The target is a tetratricopeptide repeat protein from Bacteroidota.

Target sequence: MSPRIEKIIAMLQQSPSDCFLHHALALEYVKLGNDQNARQHFESNLKNDSDYLATYYHLGKLLEREGETEQALAMYERGMQVAQKVKDNHTYNELQAAYDDLAY

Starting nanobody, numbered sequentially along the chain: EVQLVESGGGLVQPGGSLRLSCAASGFSFSQYALGWFRQAPGQEREFVALIVGSQGFADYSDSARGRFTISRDNAKNTVYLQMNSLKPEDTGVYFCAALDGFFLDYEGDAKYWGQGTQVTVSS

Here is the predicted structure of the unmutated complex.
Amino acid sequence: MSPRIEKIIAMLQQSPSDCFLHHALALEYVKLGNDQNARQHFESNLKNDSDYLATYYHLGKLLEREGETEQALAMYERGMQVAQKVKDNHTYNELQAAYDDLAY
Amino acid sequence: EVQLVESGGGLVQPGGSLRLSCAASGFSFSQYALGWFRQAPGQEREFVALIVGSQGFADYSDSARGRFTISRDNAKNTVYLQMNSLKPEDTGVYFCAALDGFFLDYEGDAKYWGQGTQVTVSS
């Protein structure tokens, strides 16, 4: 088990619904090629906080790898709406680029 | 536009203290881990300190532990690094970074970077 994963899991014991920690854990699973666990944490994270902007891009990329094209596009579109809400133009542009690359 | 603006650097004598600040704008500050990294001339940029989550779990490099303290104020979108007992080896450009992953020494996880503030520890 990765030392980073062990540390994140230990922190989650003190803050079980912390969205940053779940997102970070999902990213560690992506790096290991464990998209099943990564997807679970990304999806749970958005259920807990639908405004958690970083998760939309990464879940979208994961869904692309799984062939879930329409769900990936939906994640990028929802992410763009959230990025506008929180005024994060940089993330908006990243999400739009990912959307455009996939859709056209 | 995303901005991370460091301040508080300067020239200080060995054993002295400095407090760095990093003011953030243009992104959801509270959703990111905040870190400080430094780069000495001719060296690779290295991890100094990280603060994670809304409750402020902090981690430090071996060289910073016990001397430096990272803190954040989400209401002010600002992260701080209190540096005490400074040594000449602490000299370098200090960068603030916002990370969307949790990595202690992996520069590639930083999504946004500041331009840096110079810290010089010399007699």
């Amino acid at each position: 088990m990765s030392p980073r994963i062990e540390k994140i899991i230990a922190m989650l014991q003190q803050s079980p619904s912390d969205c940053f920690l779940h997102h970070a854990l999902a990213l560690e699973y992506v790096k290991l090629g464990n998209d099943q666990n990564a997807r679970q944490h990304f999806e749970s994270n958005l259920k807990n906080d639908s405004d958690y902007l970083a998760t939309y891009y990464h879940l979208g990329k994961l869904l692309e790898r799984e062939g879930e094209t329409e769900q990936a596009l939906a994640m990028y579109e929802r992410g763009m709406q959230v990025a506008q809400k929180v005024k994060d133009n940089h993330t908006y542009n990243e999400l739009q680029a990912a959307y455009d690359d996939l859709a056209y | 536009e995303v901005q991370l603006v460091e301040s508080g650097g300067g020239l200080v004598q060995p054993g002295g203290s400095l407090r760095l600040s990093c003011a953030a704008s243009g992104f959801s500050f509270s959703q990111y881990a905040l870190g400080w990294f430094r780069q000495a001339p001719g060296q690779e940029r290295e991890f100094v300190a990280l603060i994670v989550g809304s409750q402020g779990f902090a981690d430090y490099s071996d060289s910073a532990r016990g001397r430096f303290t990272i803190s954040r104020d989400n209401a002010k979108n600002t992260v701080y690094l209190q540096m005490n007992s400074l040594k000449p080896e602490d000299t370098g450009v200090y960068f603030c970074a916002a990370l969307d992953g949790f990595f202690l020494d992996y520069e590639g996880d930083a999504k946004y970077w500041g331009q840096g503030t110079q810290v010089t520890v010399s007699s």

None of these binders was made or tested, and all structures and binding effects are predictions.

Q: The binder's F57, in CDR2, rests against target M11 and Q14. If we swap in F57L, is the binder predicted to hold the target any differently?

A: Not really; the predicted hold is about the same. Leucine touches the same two residues, and binder V52 picks up target L21, so a fairly large aliphatic group seems able to stand in for the ring. The starting sequence remains the working design.

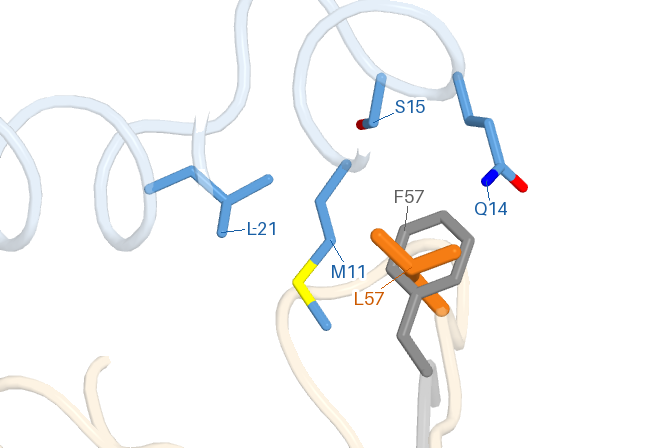
F57L near target M11, Q14, S15 and L21, with the old side chain gray, the new one orange and target residues blue. The close-ups each come from a single predicted structure, whose polar contacts are dashed; a bond that most other predictions lack is treated as absent in the text.

Q: In CDR3, the binder's F102 lies against target K7, I8, M11 and F20. Would F102Y make this a weaker or a stronger binder in the predictions?

A: A stronger one, as modelled, and F102Y joins the working design. Tyrosine keeps the ring and adds a hydroxyl, but in this model it only grazes target E28, so the contacts do not explain the gain.

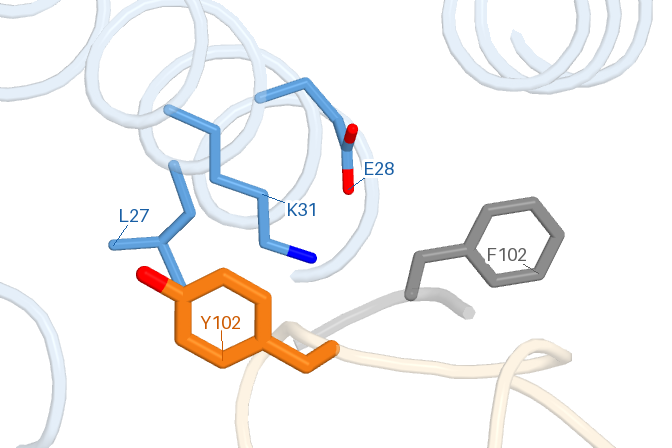
F102Y near target L27, E28 and K31, with the old binder laid onto the new pose.

Q: The binder's A33, in CDR1, sits against target F20. How does A33M stack up against the working design on predicted binding?

A: Far behind it, so alanine stays. The complex cannot be modelled with confidence, which leaves no new contacts to read. Possibly the space beside target F20 fits a methyl group but not a long side chain.

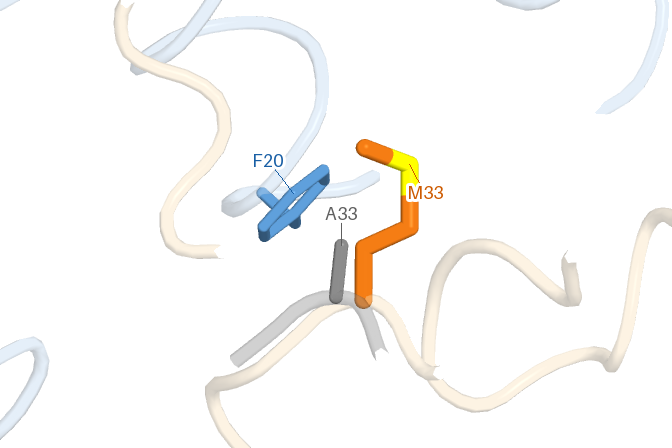
A33M beside target F20.

Q: The binder's F27, in CDR1, only brushes target D88. Is the F27K design predicted to bind more strongly?

A: No, it is predicted to bind more weakly and is set aside. The lysine lies against K87 in a target loop, and binder Y112 loses a hydrogen bond to target H90. That loss and the neighbouring positive charges may outweigh new CDR2 contacts with target M11 and Q14.

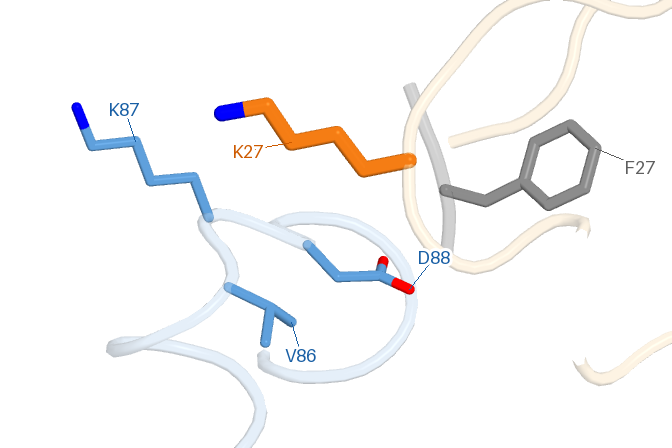
F27K near target V86, K87 and D88.

Q: The binder's D100, in CDR3, hydrogen-bonds to target H58 and, through its backbone, to target H23. Does D100E leave predicted binding better or worse?

A: Better, and D100E is carried forward. Glutamate gives up the bond to target H23 but keeps H58 and reaches A54. Binder Y112 trades its bond to target H90 for bonds to D88 and T91, and binder F57 gains contact with target Q14. The extra methylene probably lets the acid meet the histidine while settling against the helix.

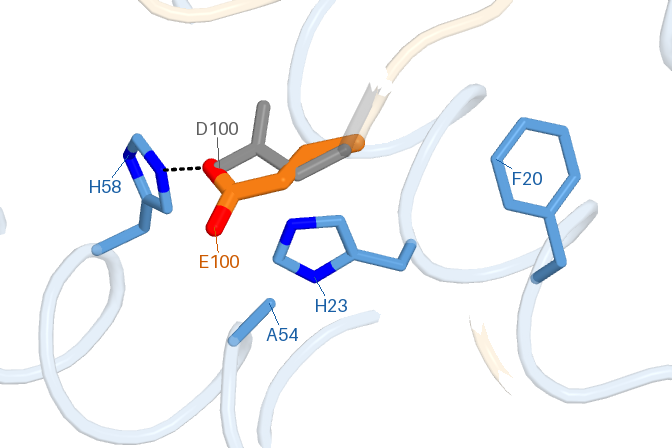
D100E among target F20, H23, A54 and H58.

Q: As the working design is now modelled, the binder's Y102 contacts target K7, I8 and M11 and hydrogen-bonds to K7. Does predicted binding get worse or better with Y102R?

A: Much worse, so tyrosine stays. Arginine brings its positive charge close to target K31. Binder F103 shifts from target R4 to M11 and F20, and binder S54 loses its bonds to target D18. Charge repulsion and lost aromatic packing are the likely causes.

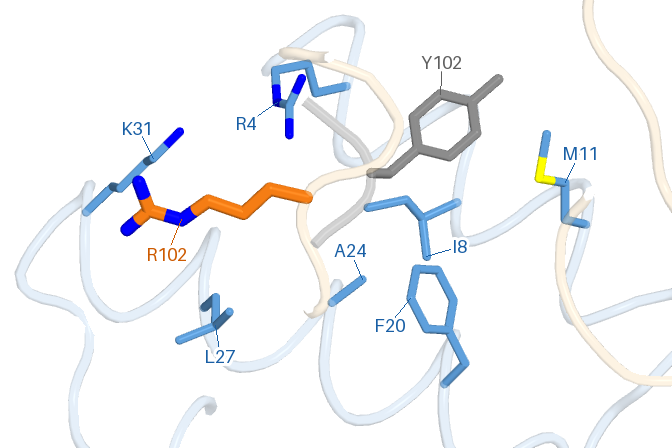
Y102R with target R4, I8, M11, F20 and K31.

Q: The binder's Y106, in CDR3, makes no consistent contact with the target. If we swap in Y106D, does the predicted hold change?

A: Yes, the binder is predicted to hold on better, and Y106D enters the working design. Aspartate makes no consistent contact either, so direct interactions do not account for this. An effect on loop shape or overall charge is possible.

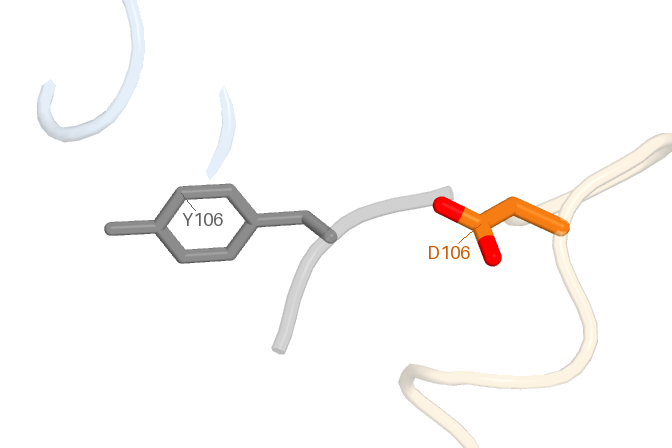
Y106D, with the old binder laid onto the new pose and no target residue close enough to draw.

Q: The binder's Y112, at the end of CDR3, leans on target H90 and hydrogen-bonds to it. Would Y112H be expected to make this a weaker or a stronger binder?

A: A weaker one, by prediction, and tyrosine is kept. Histidine still touches target H90 but forms no hydrogen bond, and binder K111 loses its bond to target T91. The shorter side chain probably cannot reach as far as the tyrosine hydroxyl.

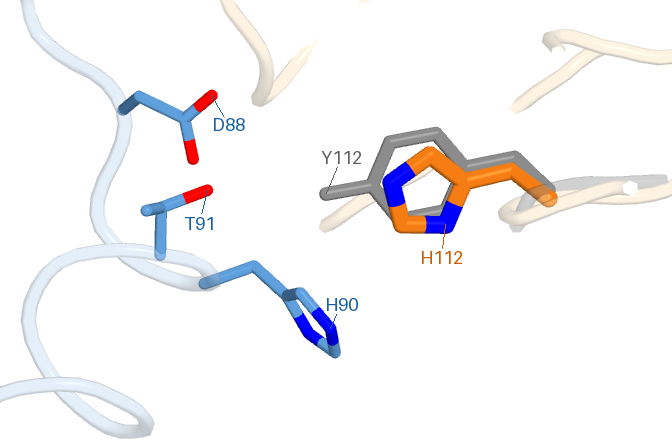
Y112H near target D88, H90 and T91.

Q: The binder's D59, in CDR2, forms a salt bridge with target K7, while its G101, in CDR3, skims target F20, A24 and L27. How does D59Q/G101L compare with the working design on predicted binding?

A: It falls far behind, and neither mutation is kept. Glutamine has no lasting target contact. Leucine meets target L27 and binder F103 gains target I8, but binder E100 leaves target A54. The lost salt bridge is a plausible cause, although the two effects cannot be separated.

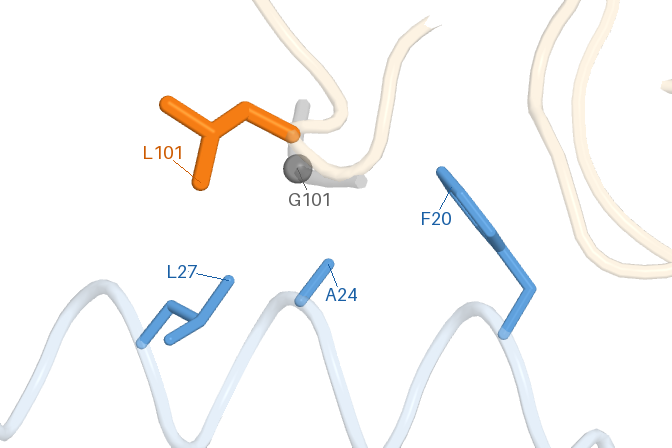
G101L beside target F20, A24 and L27.

Q: The binder's E100 touches target A54 and hydrogen-bonds to target H58. Is the E100D design predicted to bind more strongly?

A: No, its predicted binding is weaker, so glutamate stays. Aspartate retains the bond to target H58 but no longer reaches A54. This agrees with the earlier comparison and suggests that length matters, since the charge is the same.

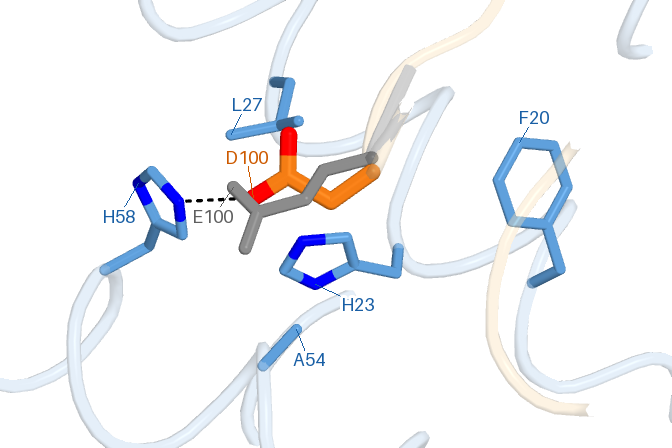
E100D among target F20, H23, L27, A54 and H58.

Q: The binder's Y102 now lies along target R4, K7, I8 and M11, with its backbone hydrogen-bonded to R4. Does Y102V leave predicted binding better or worse?

A: Far worse, and the mutation is dropped. Valine touches only target I8 and F20, and binder Q55 loses contact with target S15. A short, branched side chain probably cannot cover the stretch of helix that an aromatic ring spans.

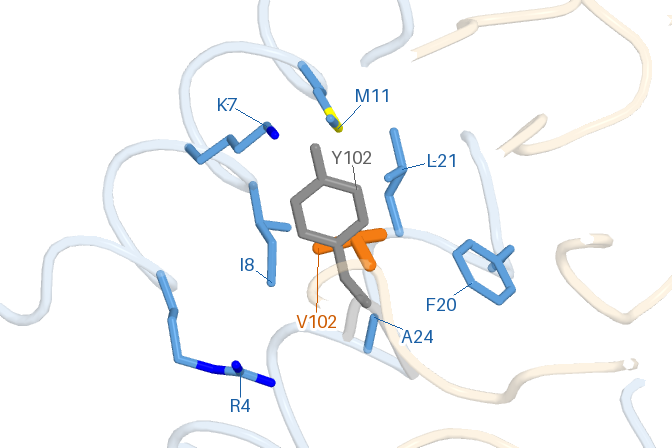
Y102V with target R4, K7, I8, M11 and F20.

Q: In CDR1, the binder's Q31 hydrogen-bonds to the backbone of target D51 and L53. It also rests on target Y52 and bonds to it through its own backbone. Does predicted binding get worse or better with Q31M?

A: Much worse, so glutamine is retained. Methionine keeps both interactions with target Y52 and touches L53, while binder F103 gains target E28. The two bonds to the target backbone disappear, however, which suggests that nonpolar contact cannot replace the glutamine amide.

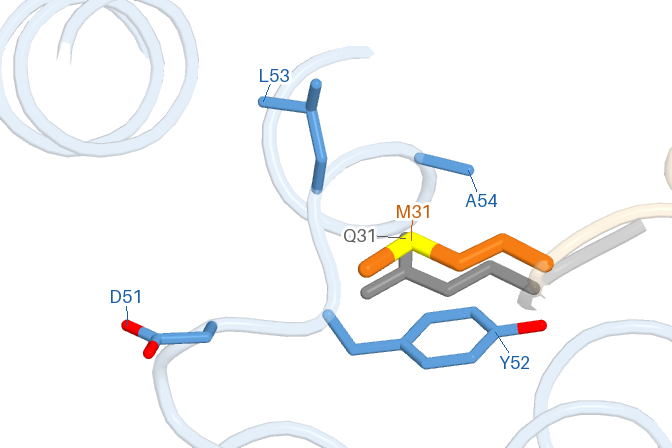
Q31M beside target D51, Y52, L53 and A54.

Q: The binder's L99, in CDR3, makes only glancing contact with target F20. If we swap in L99T, is the binder expected to hold on any differently?

A: Yes, its predicted hold is far weaker, and leucine stays. Threonine has no stable target contact. New contacts appear with target I8, L21 and D88, but binder S54 and Q55 lose their hydrogen bonds to target D18 and Q14, respectively. Leucine may support the arrangement of the binding loops from within.

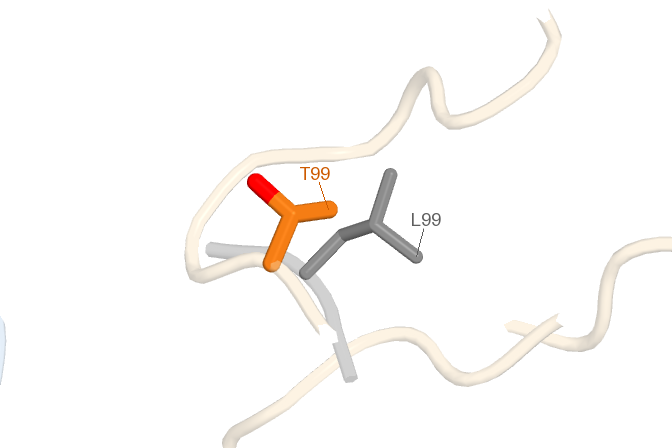
L99T, with no target residue near enough to draw.

Q: The binder's S54, in CDR2, hydrogen-bonds to target D18 through both side chain and backbone, and its G101 lightly touches target F20, A24 and L27. Would S54N/G101M give a weaker or a stronger binder in the predictions?

A: A stronger one, as computed, and both mutations join the working design. Asparagine has no consistent contact, and binder Q55 loses its bond to target Q14. Methionine settles on target L27, binder F103 gains target I8 and a backbone hydrogen bond to K31, and binder D105 forms a salt bridge with target K31. Filling the space by target L27 may help seat CDR3, but neither mutation can be credited alone.

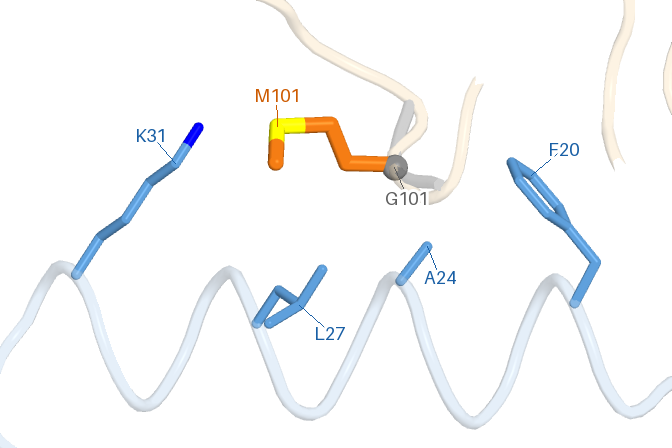
G101M near target F20, A24, L27 and K31.

Q: The binder's F103, in CDR3, presses against target R4, K7 and I8, and its backbone bonds to target K31. How does F103D stack up against the working design on predicted binding?

A: Far behind it, so phenylalanine stays. Aspartate contacts only target R4, forming a salt bridge, while binder D105 loses its bridge to target K31. Binder N54 and Y102 gain hydrogen bonds, but the new polar contacts apparently cannot make up for the ring's packing.

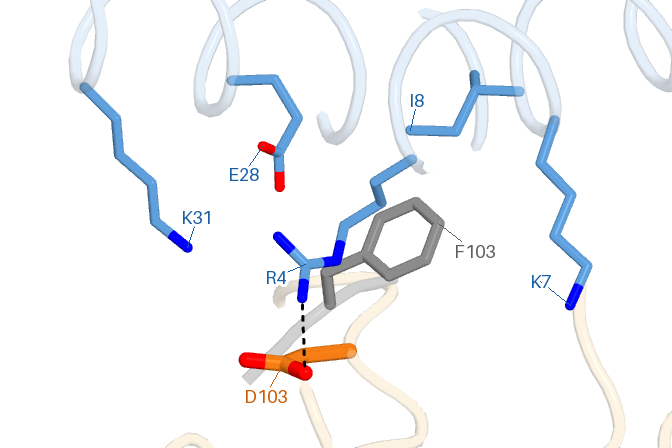
F103D among target R4, K7, I8, E28 and K31.

Q: The binder's F27 grazes target D88, and its D105, in CDR3, forms salt bridges with target R4 and K31. Is F27L/D105L predicted to bind more strongly?

A: No, it is predicted to bind far more weakly, and both mutations are discarded. Neither leucine keeps in contact with the target. Binder F103 loses target I8 and K31, though binder N54 gains a backbone bond to target D18. Removing two salt bridges is a likely cause, but F27L may contribute.

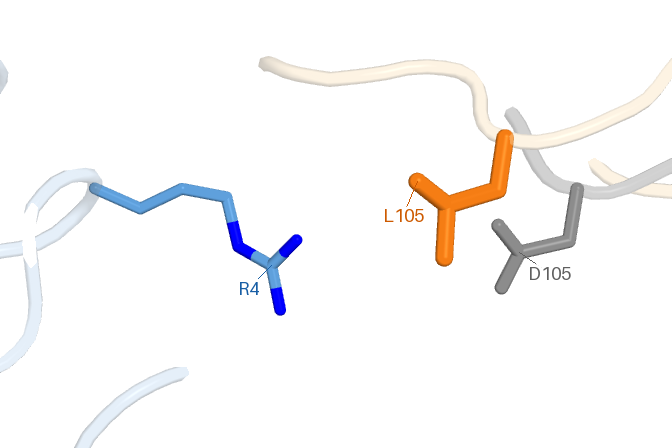
D105L near target R4, with the old binder laid onto the new pose.

Q: The binder's F57 now covers target M11, Q14, S15 and L21. Does F57T leave predicted binding better or worse?

A: Far worse, and the working design is unchanged. Threonine reaches only target M11. Binder F103 loses its bond to target K31, and binder K111 and Y112 lose theirs to target T91. Since leucine is tolerated in the starting design, this position probably needs nonpolar bulk more than a ring as such.

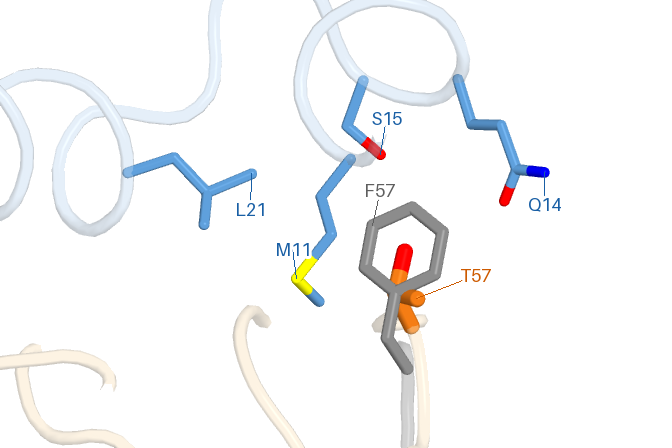
F57T near target M11, Q14, S15 and L21.

Q: The binder's F103 has its ring against target R4, K7 and I8 and its backbone bonded to target K31. Does predicted binding get worse or better with F103W?

A: Much worse, so the mutation is not kept. Tryptophan touches only target R4, although CDR2 gains contacts with target M11 and D18. The larger ring may fit poorly here. Together with F103D, this suggests that both size and nonpolar character matter.

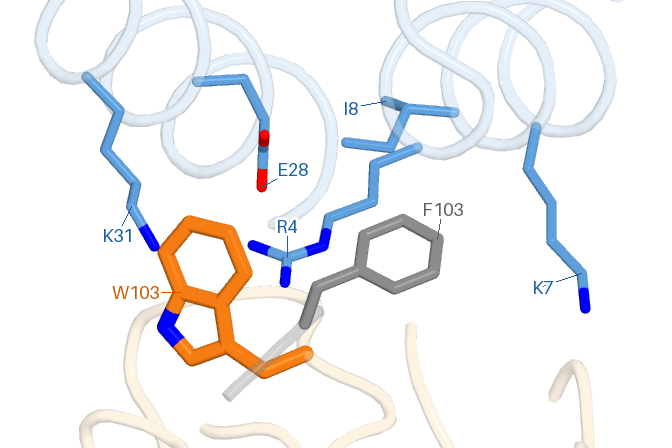
F103W among target R4, K7, I8, E28 and K31.

Q: The binder's Q31 hydrogen-bonds with target D51, Y52 and L53, while its E100 touches target A54 and bonds to H58. If we swap in Q31W/E100W, does the predicted hold change?

A: Yes, it is predicted to be far weaker, and neither mutation is kept. No reliable pose emerges, so new contacts cannot be described. Two bulky rings may crowd the interface and remove hydrogen bonds, but the share of each is unknown.

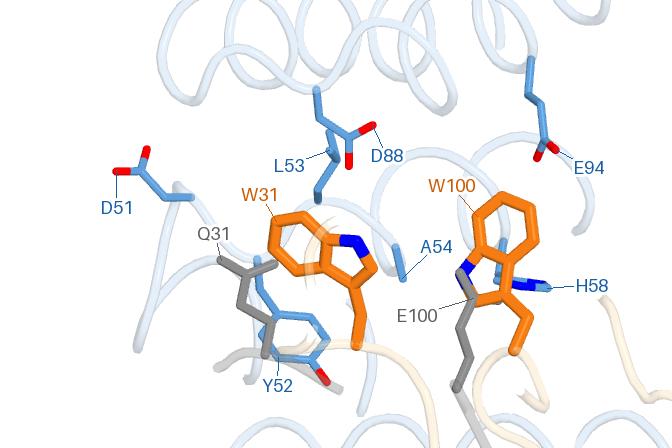
Q31W/E100W with target D51, Y52, L53, A54 and H58.

The best design of the series carries S54N/D100E/G101M/F102Y/Y106D. It is predicted to bind far better than the starting nanobody, and its interface is modelled with confidence.

Final sequence: EVQLVESGGGLVQPGGSLRLSCAASGFSFSQYALGWFRQAPGQEREFVALIVGNQGFADYSDSARGRFTISRDNAKNTVYLQMNSLKPEDTGVYFCAALEMYFLDDEGDAKYWGQGTQVTVSS

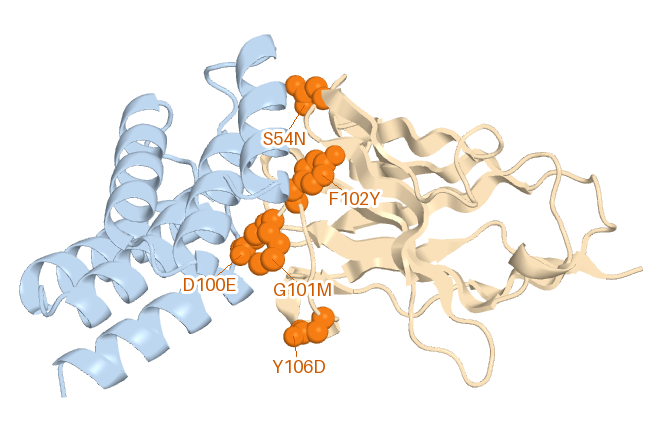
The whole final complex, with the target pale blue, the binder pale orange and side chains that differ from the start as orange spheres.

Against this target, the predictions favor aromatic packing flanked by acidic side chains. Binder Y102 and F103 together cover the target helix bearing R4, K7, I8 and M11. Tyrosine is the best residue tried at 102, and phenylalanine the best at 103. Around them, binder D59 pairs with target K7, binder D105 pairs with target R4 and K31, and binder M101 rests on target L27. The evidence for these three, and for binder N54, comes only from paired mutations.

Elsewhere on the binder, the predictions favor an amide at 31 to bond with the target backbone, and glutamate at 100 to reach both target A54 and H58. They also favor a small residue at 33 against target F20, a large nonpolar one at 57, and tyrosine at 112 beside target H90 and T91. Leucine at binder position 99 and aspartate at 106 are preferred despite little or no direct contact.

The changes to avoid, by these predictions, are placing positive charge near target K31 or K87, adding bulk at binder positions 33 or 103, putting short side chains at 57, 99, 102 or 103, and trading the hydrogen bonds of binder Q31 for nonpolar contact.